User: The target is a dual specificity protein phosphatase family protein from Acidobacteriaceae.

Target sequence: MRNIYWIQHDESPRLAIVARPRGEDWLPDEMLAVKSSGIDILVSLLEPDEAVYLGLEQEAEFAHNAGLEFVSFPIPDRATPQNMAKFCKLISDLTDAIRAGKHVGAHCQGCIGRSTVITASVMIELGWNAVDALRVIEKARGCTVPDTEAQKRWILQFTACSQS

Starting minibinder sequence: QEKKLIKKYLKEYLKRKGKSKKEQEKLIKIYNKSPAVLEFEKFYNKAKKHPGMSKEEVIEDAVLVSMKFLRLELAKQQ

Predicted complex (target, then binder):
Amino acid sequence: MRNIYWIQHDESPRLAIVARPRGEDWLPDEMLAVKSSGIDILVSLLEPDEAVYLGLEQEAEFAHNAGLEFVSFPIPDRATPQNMAKFCKLISDLTDAIRAGKHVGAHCQGCIGRSTVITASVMIELGWNAVDALRVIEKARGCTVPDTEAQKRWILQFTACSQS
Amino acid sequence: QEKKLIKKYLKEYLKRKGKSKKEQEKLIKIYNKSPAVLEFEKFYNKAKKHPGMSKEEVIEDAVLVSMKFLRLELAKQQ
């Protein structure tokens, strides 16, 4: 199993960037390992054609078999959310889950860009300012995040969905 | 070093598919002469530009994607 990057801002982190699971024949074992690491909800930001190409088209099925809740929210690579109403619904559901004690993980292909957009948005919804959220995510991931300047500007301008 | 990582991931894949060490060596020789290598290179060259992926992750994924084409090549020989 590839890495889980827990975003640590206290003793018991509930939000992570998940390195993209291996596809094809590895996928059942990868989903079991993600569950065993403590993740309850796994969010994929891959577009459908990316998932097929990477051998992840059955990710939802194997995630459910492993006891994960699986959410697909496709975002074009190197881009930002395209439907803000659906995005805010997702962010609200994820923050509610975290407040209820669930652990949430997100992955995309390289797990720097789109994964940061989601995790930063969850943190901002939970009350973080965007600059501090990015610093903590960067520390967890071990490299500069997000992937593009457009994604960074989007995060810096993002206002909590509950305040709109 | 890249060739060593490529061979490592080919062996891991084939071992998971139940291939003996002798079968693994035979299939790696077939792989190296097949269209699968071209698909490996195509994926590798695109994915290595992605800032979030380590060299090892890129090579492992390129092996996984390319193995579909090895399977197709072997099916033609039946």

Advisor: Every structure and binding outcome here is a prediction from a modelled interface, not a measurement.

User: The first round makes the substitution R16Y in the binder's helix 1. What happens?

Advisor: Predicted binding is essentially unchanged. R16 lies against the target's D25 and W26, with a hydrogen bond to the D25 backbone and a salt bridge to D29. Tyrosine gives up those bonds but keeps the packing and hydrogen-bonds to D29. New contacts elsewhere, including a salt bridge from binder R71 to target D25, may compensate. The starting design remains the template, the best so far, on which each round builds.

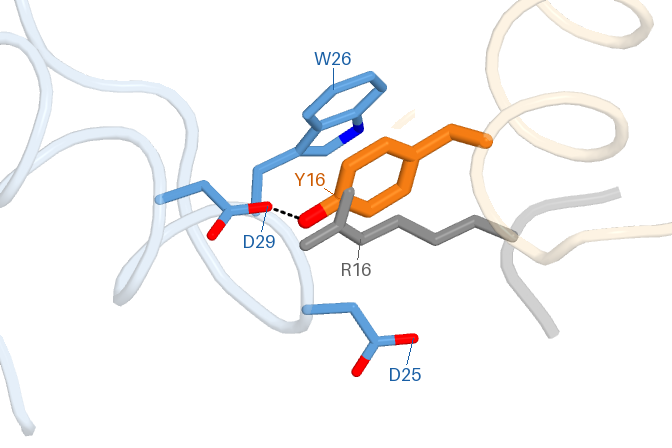
R16Y beside D25, W26 and D29, with the old side chain gray, the new one orange and the target's residues blue. In every panel, a dashed line is a polar contact in that particular model; the discussion ignores those that don't recur across predictions.

User: What about D61E, in helix 4?

Advisor: It is predicted to bind far worse. The binder's D61 forms salt bridges with the target's R2 and R20, whereas the glutamate variant has no reliable placement on the target. The charge is the same, so the extra length may be the problem.

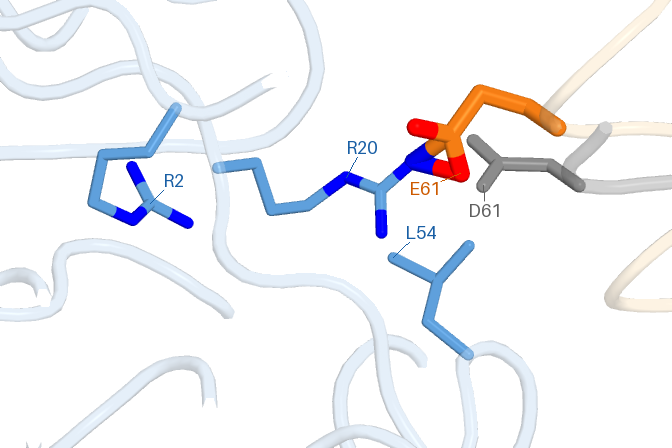
D61E with the target's R2, R20 and L54.

User: How does R16F fare?

Advisor: The modelled interface holds about level, and the template stays. Phenylalanine still rests on the target's D25 and W26 but makes no bond to D29. Together with the tyrosine result, this suggests that a large side chain covering the patch is enough, with or without a positive charge.

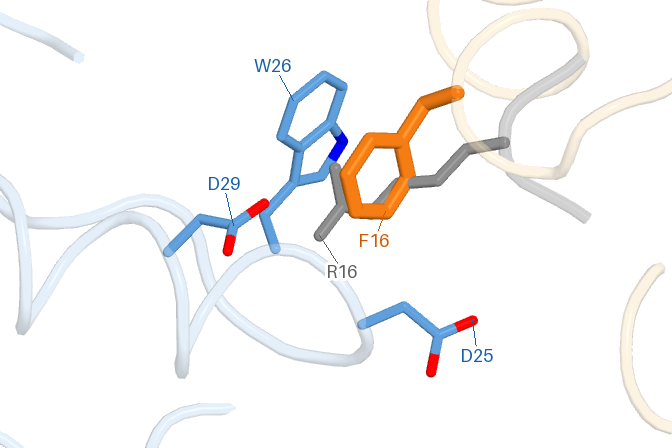
R16F next to the target's D25, W26 and D29.

User: And G52E, in the loop between helices 3 and 4?

Advisor: That is a predicted loss. The binder's G52 hydrogen-bonds through its backbone to the target's R141, and with glutamate the model cannot settle on a bound arrangement. Glycine may allow a close approach or a backbone turn that a larger residue hinders.

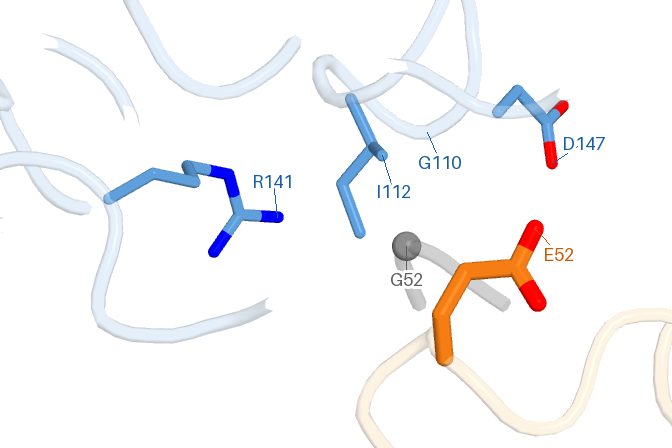
G52E laid onto the earlier design's pose, near the target's G110, I112, R141 and D147.

User: What does V65A do in helix 4?

Advisor: It makes the binder less likely to bind, by the model. V65 sits against the ring of the target's Y53, and the alanine variant cannot be positioned with confidence. A lone methyl group probably offers that ring too little nonpolar surface.

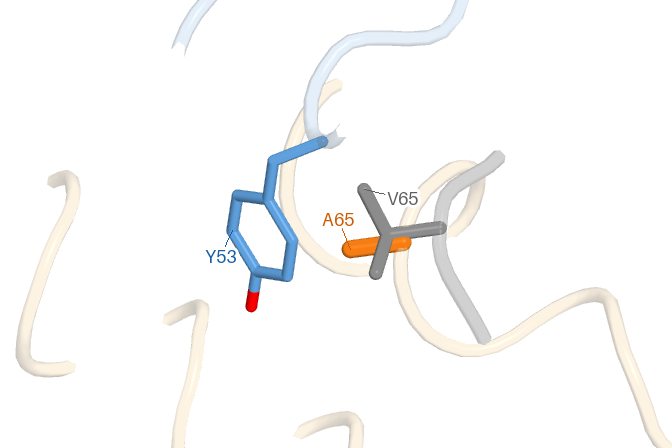
V65A overlaid on the earlier design's pose, with the target's Y53.

User: Next comes D61G.

Advisor: Predicted binding is sharply reduced. Glycine removes the carboxylate that pairs with the target's R2 and R20, and no dependable complex emerges. Its flexibility could also weaken the helix.

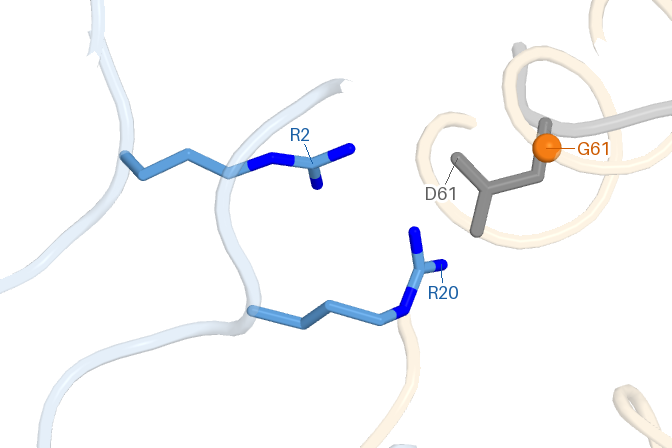
D61G beside the target's R2 and R20.

User: What happens with L64M, also in helix 4?

Advisor: The modelled interface improves, and L64M enters the template. Leucine touches the target's R22 and W26, while methionine lies against G23, E24 and L54. Its flexible, unbranched chain may follow this surface more closely while staying nonpolar. The binder's H50 also gains contact with the target's G110.

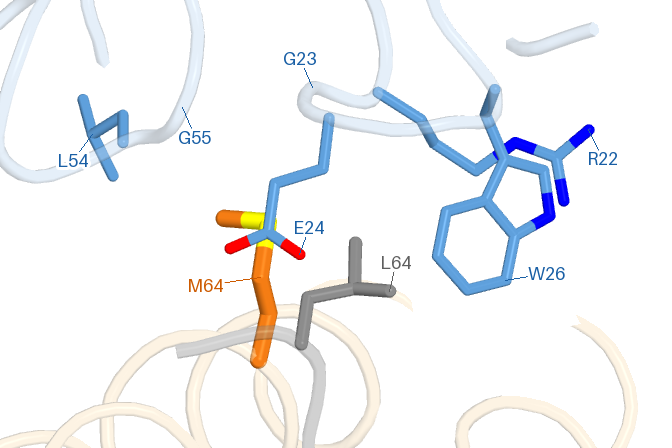
L64M among the target's R22, G23, E24, W26, L54 and G55.

User: How about D61N on this template?

Advisor: It brings a large predicted loss, and where the binder sits becomes uncertain. Asparagine is close to aspartate in size but is neutral, so it cannot form salt bridges with the target's R2 and R20. Taken with glutamate and glycine, it suggests that the site needs both negative charge and short reach.

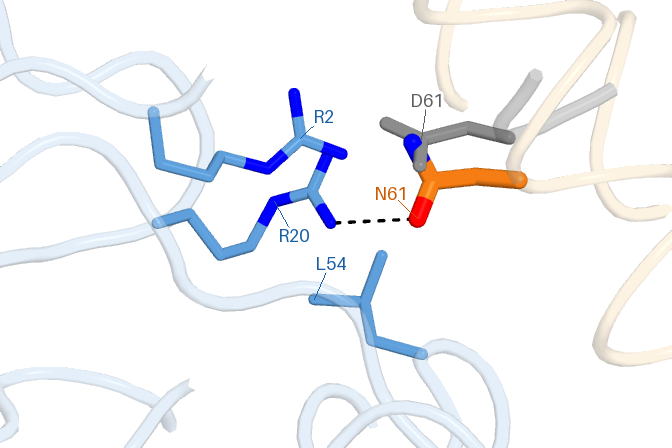
D61N with the target's R2, R20 and L54.

User: The next round combines E12D+F43Y, in helices 1 and 3.

Advisor: The pair is predicted to bind better, and both are carried forward. The binder's E12 only grazes the target's W26, and D12 has no lasting contact. F43 leans on the target's Y53 and L54; tyrosine keeps the Y53 contact and adds a hydrogen bond to R20. The new hydroxyl is a plausible contributor, but neither substitution is tested alone, so the credit cannot be assigned.

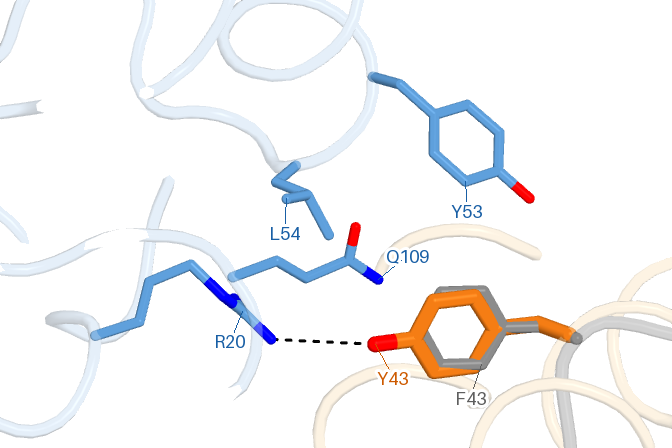
F43Y near the target's R20, Y53, L54 and Q109.

User: What comes of K68S, in helix 4?

Advisor: The modelled interface deteriorates badly. In this template K68 just brushes the target's Y53, and serine just brushes E24, so the local contacts do not explain the size of the drop. Elsewhere, binder R71 gains a salt bridge to target E24, but Y43 loses its bond to target R20 and H50 leaves target G110. The binder may shift as a whole.

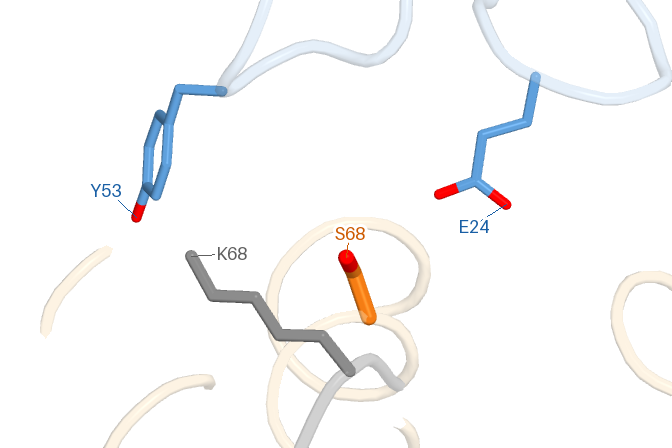
K68S with the target's E24 and Y53.

User: And E39D+E57K, in the binder's helices 3 and 4?

Advisor: Together they are much less likely to bind, by the model, which finds no convincing way to seat the binder. In the template, E39 hydrogen-bonds to the target's Y53, and the binder's E57 rests against the target's R2. Aspartate may fall short of Y53, and lysine would bring positive charge near an arginine. Either or both could be responsible.

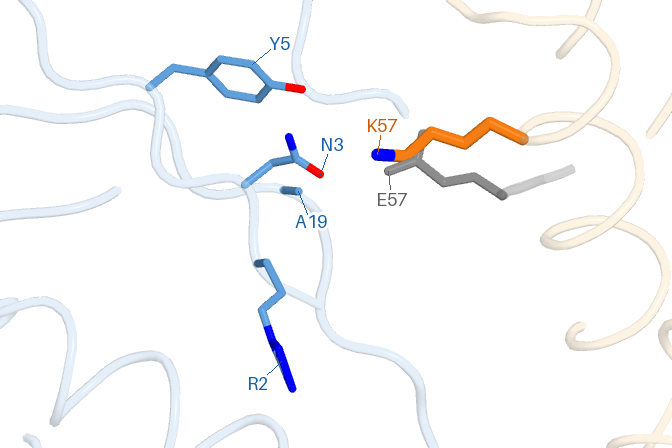
The binder's E57K near the target's R2, N3, Y5 and A19.

User: What does D61G do now that the template has changed?

Advisor: Once more it is predicted to bind far worse, with no trustworthy bound structure. The substitutions adopted since the start apparently cannot make up for removing the salt bridges to the target's R2 and R20.

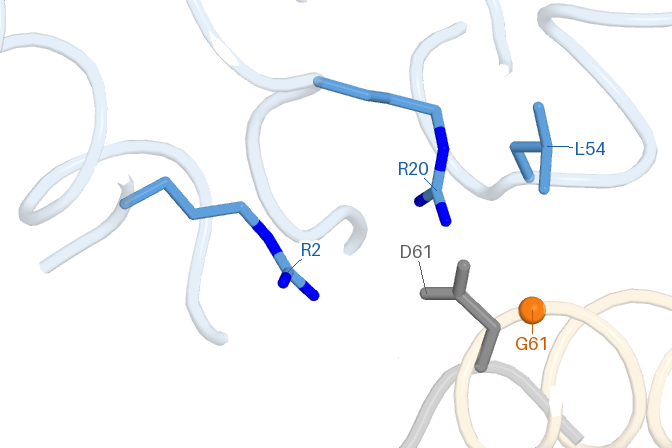
D61G alongside the target's R2, R20 and L54.

User: How does K17E+P51K, in helix 1 and the loop, turn out?

Advisor: Predicted binding is reduced. The binder's K17 forms salt bridges with the target's E24 and D25, whereas glutamate puts a like charge close to D25. Lysine at 51 keeps proline's contact with the target's I112. Binder Y13 loses a hydrogen bond to target E24, although K68 gains salt bridges to the target's E24 and E57. Repulsion is a likely cause, but losing the rigid proline could matter too.

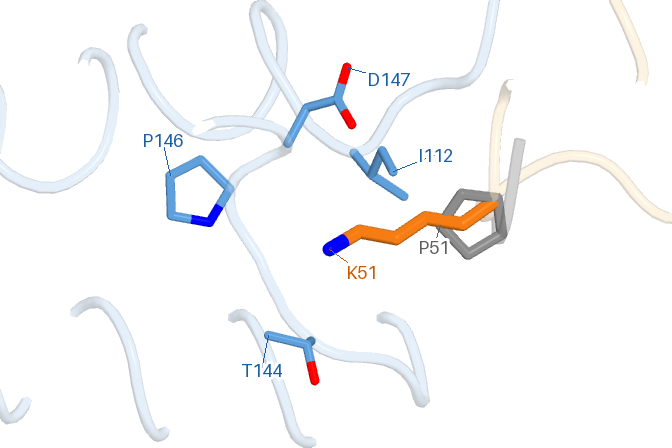
P51K beside the target's I112, T144, P146 and D147.

User: What about D61E+V65A together?

Advisor: The result is a heavy predicted loss, and the binder's position is unresolved. The pair alters both the aspartate facing the target's R2 and R20 and the valine against its Y53. Each is unfavorable alone in the starting design, and nothing suggests that one offsets the other.

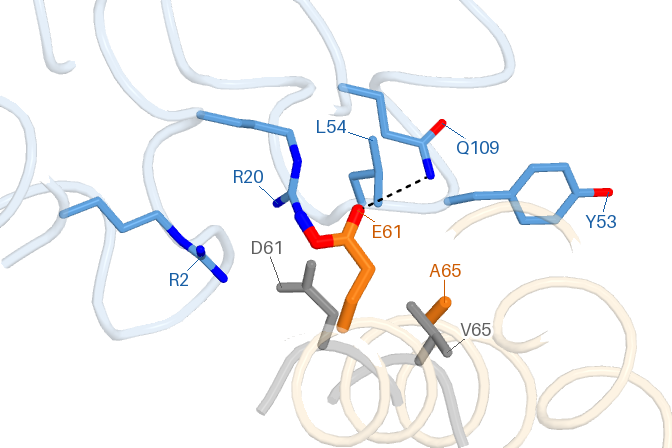
D61E+V65A with the target's R2, R20, Y53, L54 and Q109.

User: Then M64N?

Advisor: The modelled interface deteriorates steeply. Methionine fits against the target's G23, E24 and L54, but asparagine only skims R22 and W26. The binder also loses K17's salt bridge to target E24 and H50's contact with target G110. Since leucine and methionine both do better, this spot seems to need nonpolar bulk that a short, polar side chain lacks.

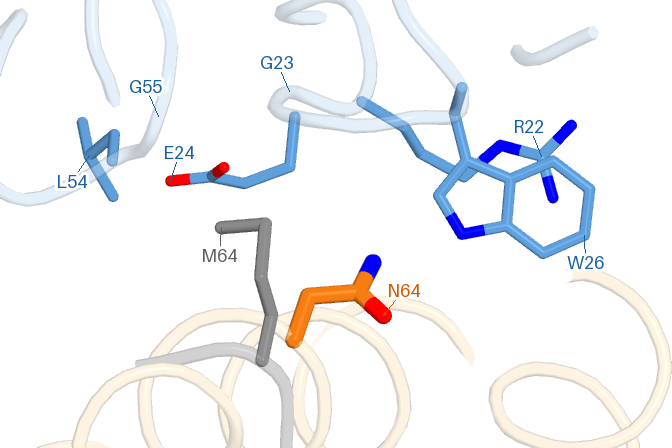
M64N among the target's R22, G23, E24, W26, L54 and G55.

User: What is the effect of E57T in the binder?

Advisor: It gives a predicted gain and joins the template. Glutamate lies against the target's R2, which threonine hardly reaches, so the local contact does not account for the gain. Changes elsewhere might: binder K68 now touches the target's E24 and forms a salt bridge with the target's own E57, and binder R71 pairs with E24, though R16 loses its bond to the target's D25 backbone. An acid at binder position 57 appears dispensable.

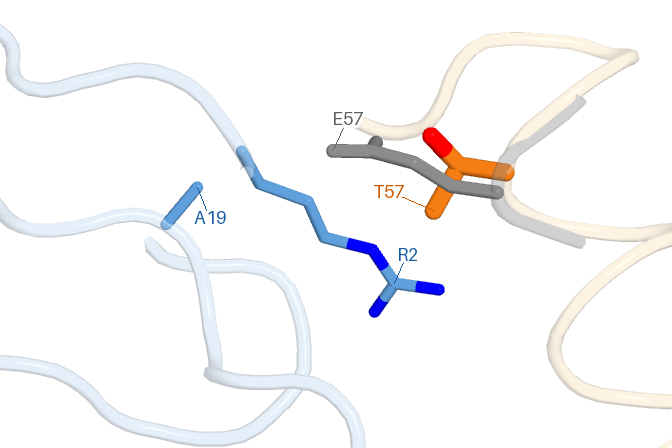
The binder's E57T next to the target's R2 and A19.

User: And A47Y, in helix 3?

Advisor: The design becomes more likely to bind, by the model, and A47Y is kept. Alanine makes no consistent contact, while tyrosine reaches the target's Q109, lying against it and hydrogen-bonding to it. Binder Y43 also gains a hydrogen bond to Q109. Binder M64 trades the target's E24 and L54 for R22, and E39 loses its bond to target Y53. Engaging the glutamine probably outweighs those losses.

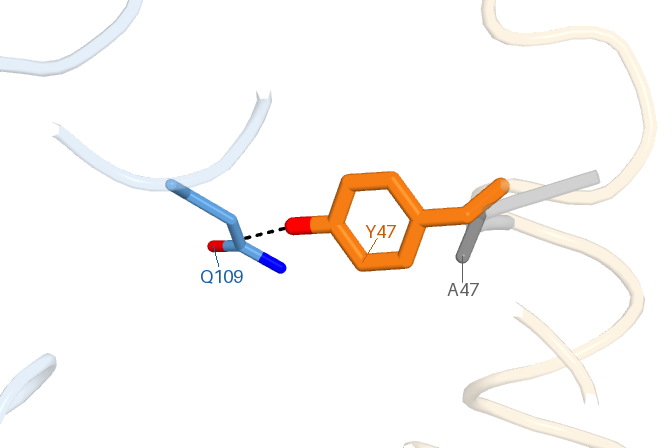
A47Y beside the target's Q109.

User: Which design is best overall, and what does this target want from a binder?

Advisor: The best carries E12D+F43Y+A47Y+E57T+L64M. It is predicted to bind far better than the starting design, with a confidently modelled interface.

Final sequence: QEKKLIKKYLKDYLKRKGKSKKEQEKLIKIYNKSPAVLEFEKYYNKYKKHPGMSKETVIEDAVMVSMKFLRLELAKQQ

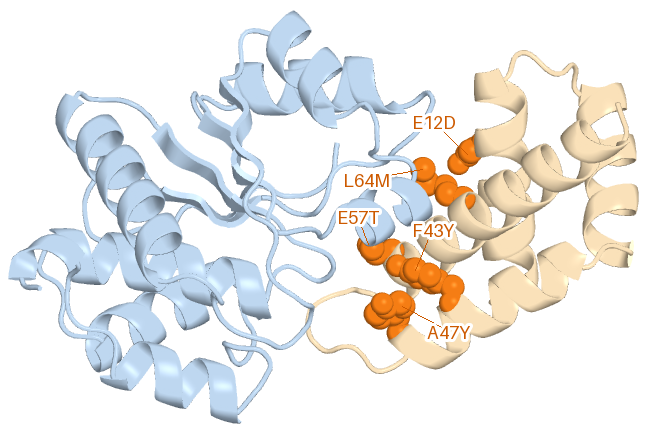
The whole final complex, with the target pale blue, the binder pale orange and the side chains that differ from the start as orange spheres.

The predictions favor a binder that matches the target's basic and acidic patches and fills the surface between them. On helix 4, they favor aspartate at 61 against the target's R2 and R20, with E60 beside it pairing with R2 and R22. Nonpolar side chains follow: methionine at 64 over the target's R22, G23 and W26, and valine at 65 against its Y53. Threonine suits binder position 57.

On helix 3, tyrosines at 43 and 47 offer rings for packing and hydroxyls for hydrogen bonds around the target's R20, Y53 and Q109. In the loop, H50, P51 and M53 cover the target's G110 and I112, and glycine at 52 bonds through its backbone to R141.

Positive side chains at binder positions 17, 68 and 71 face the target's acidic E24, D25 and E57. Binder Y13 lies on the target's E24 and W26, while position 16 accepts arginine or an aromatic ring.

The predictions weigh most heavily against lengthening, neutralizing or removing the D61 side chain, and against short polar residues at 64 or 68. They also disfavor alanine at 65 and glutamate at 52. Charge reversals at binder positions 17 and 57 look risky, though each appears only alongside another substitution.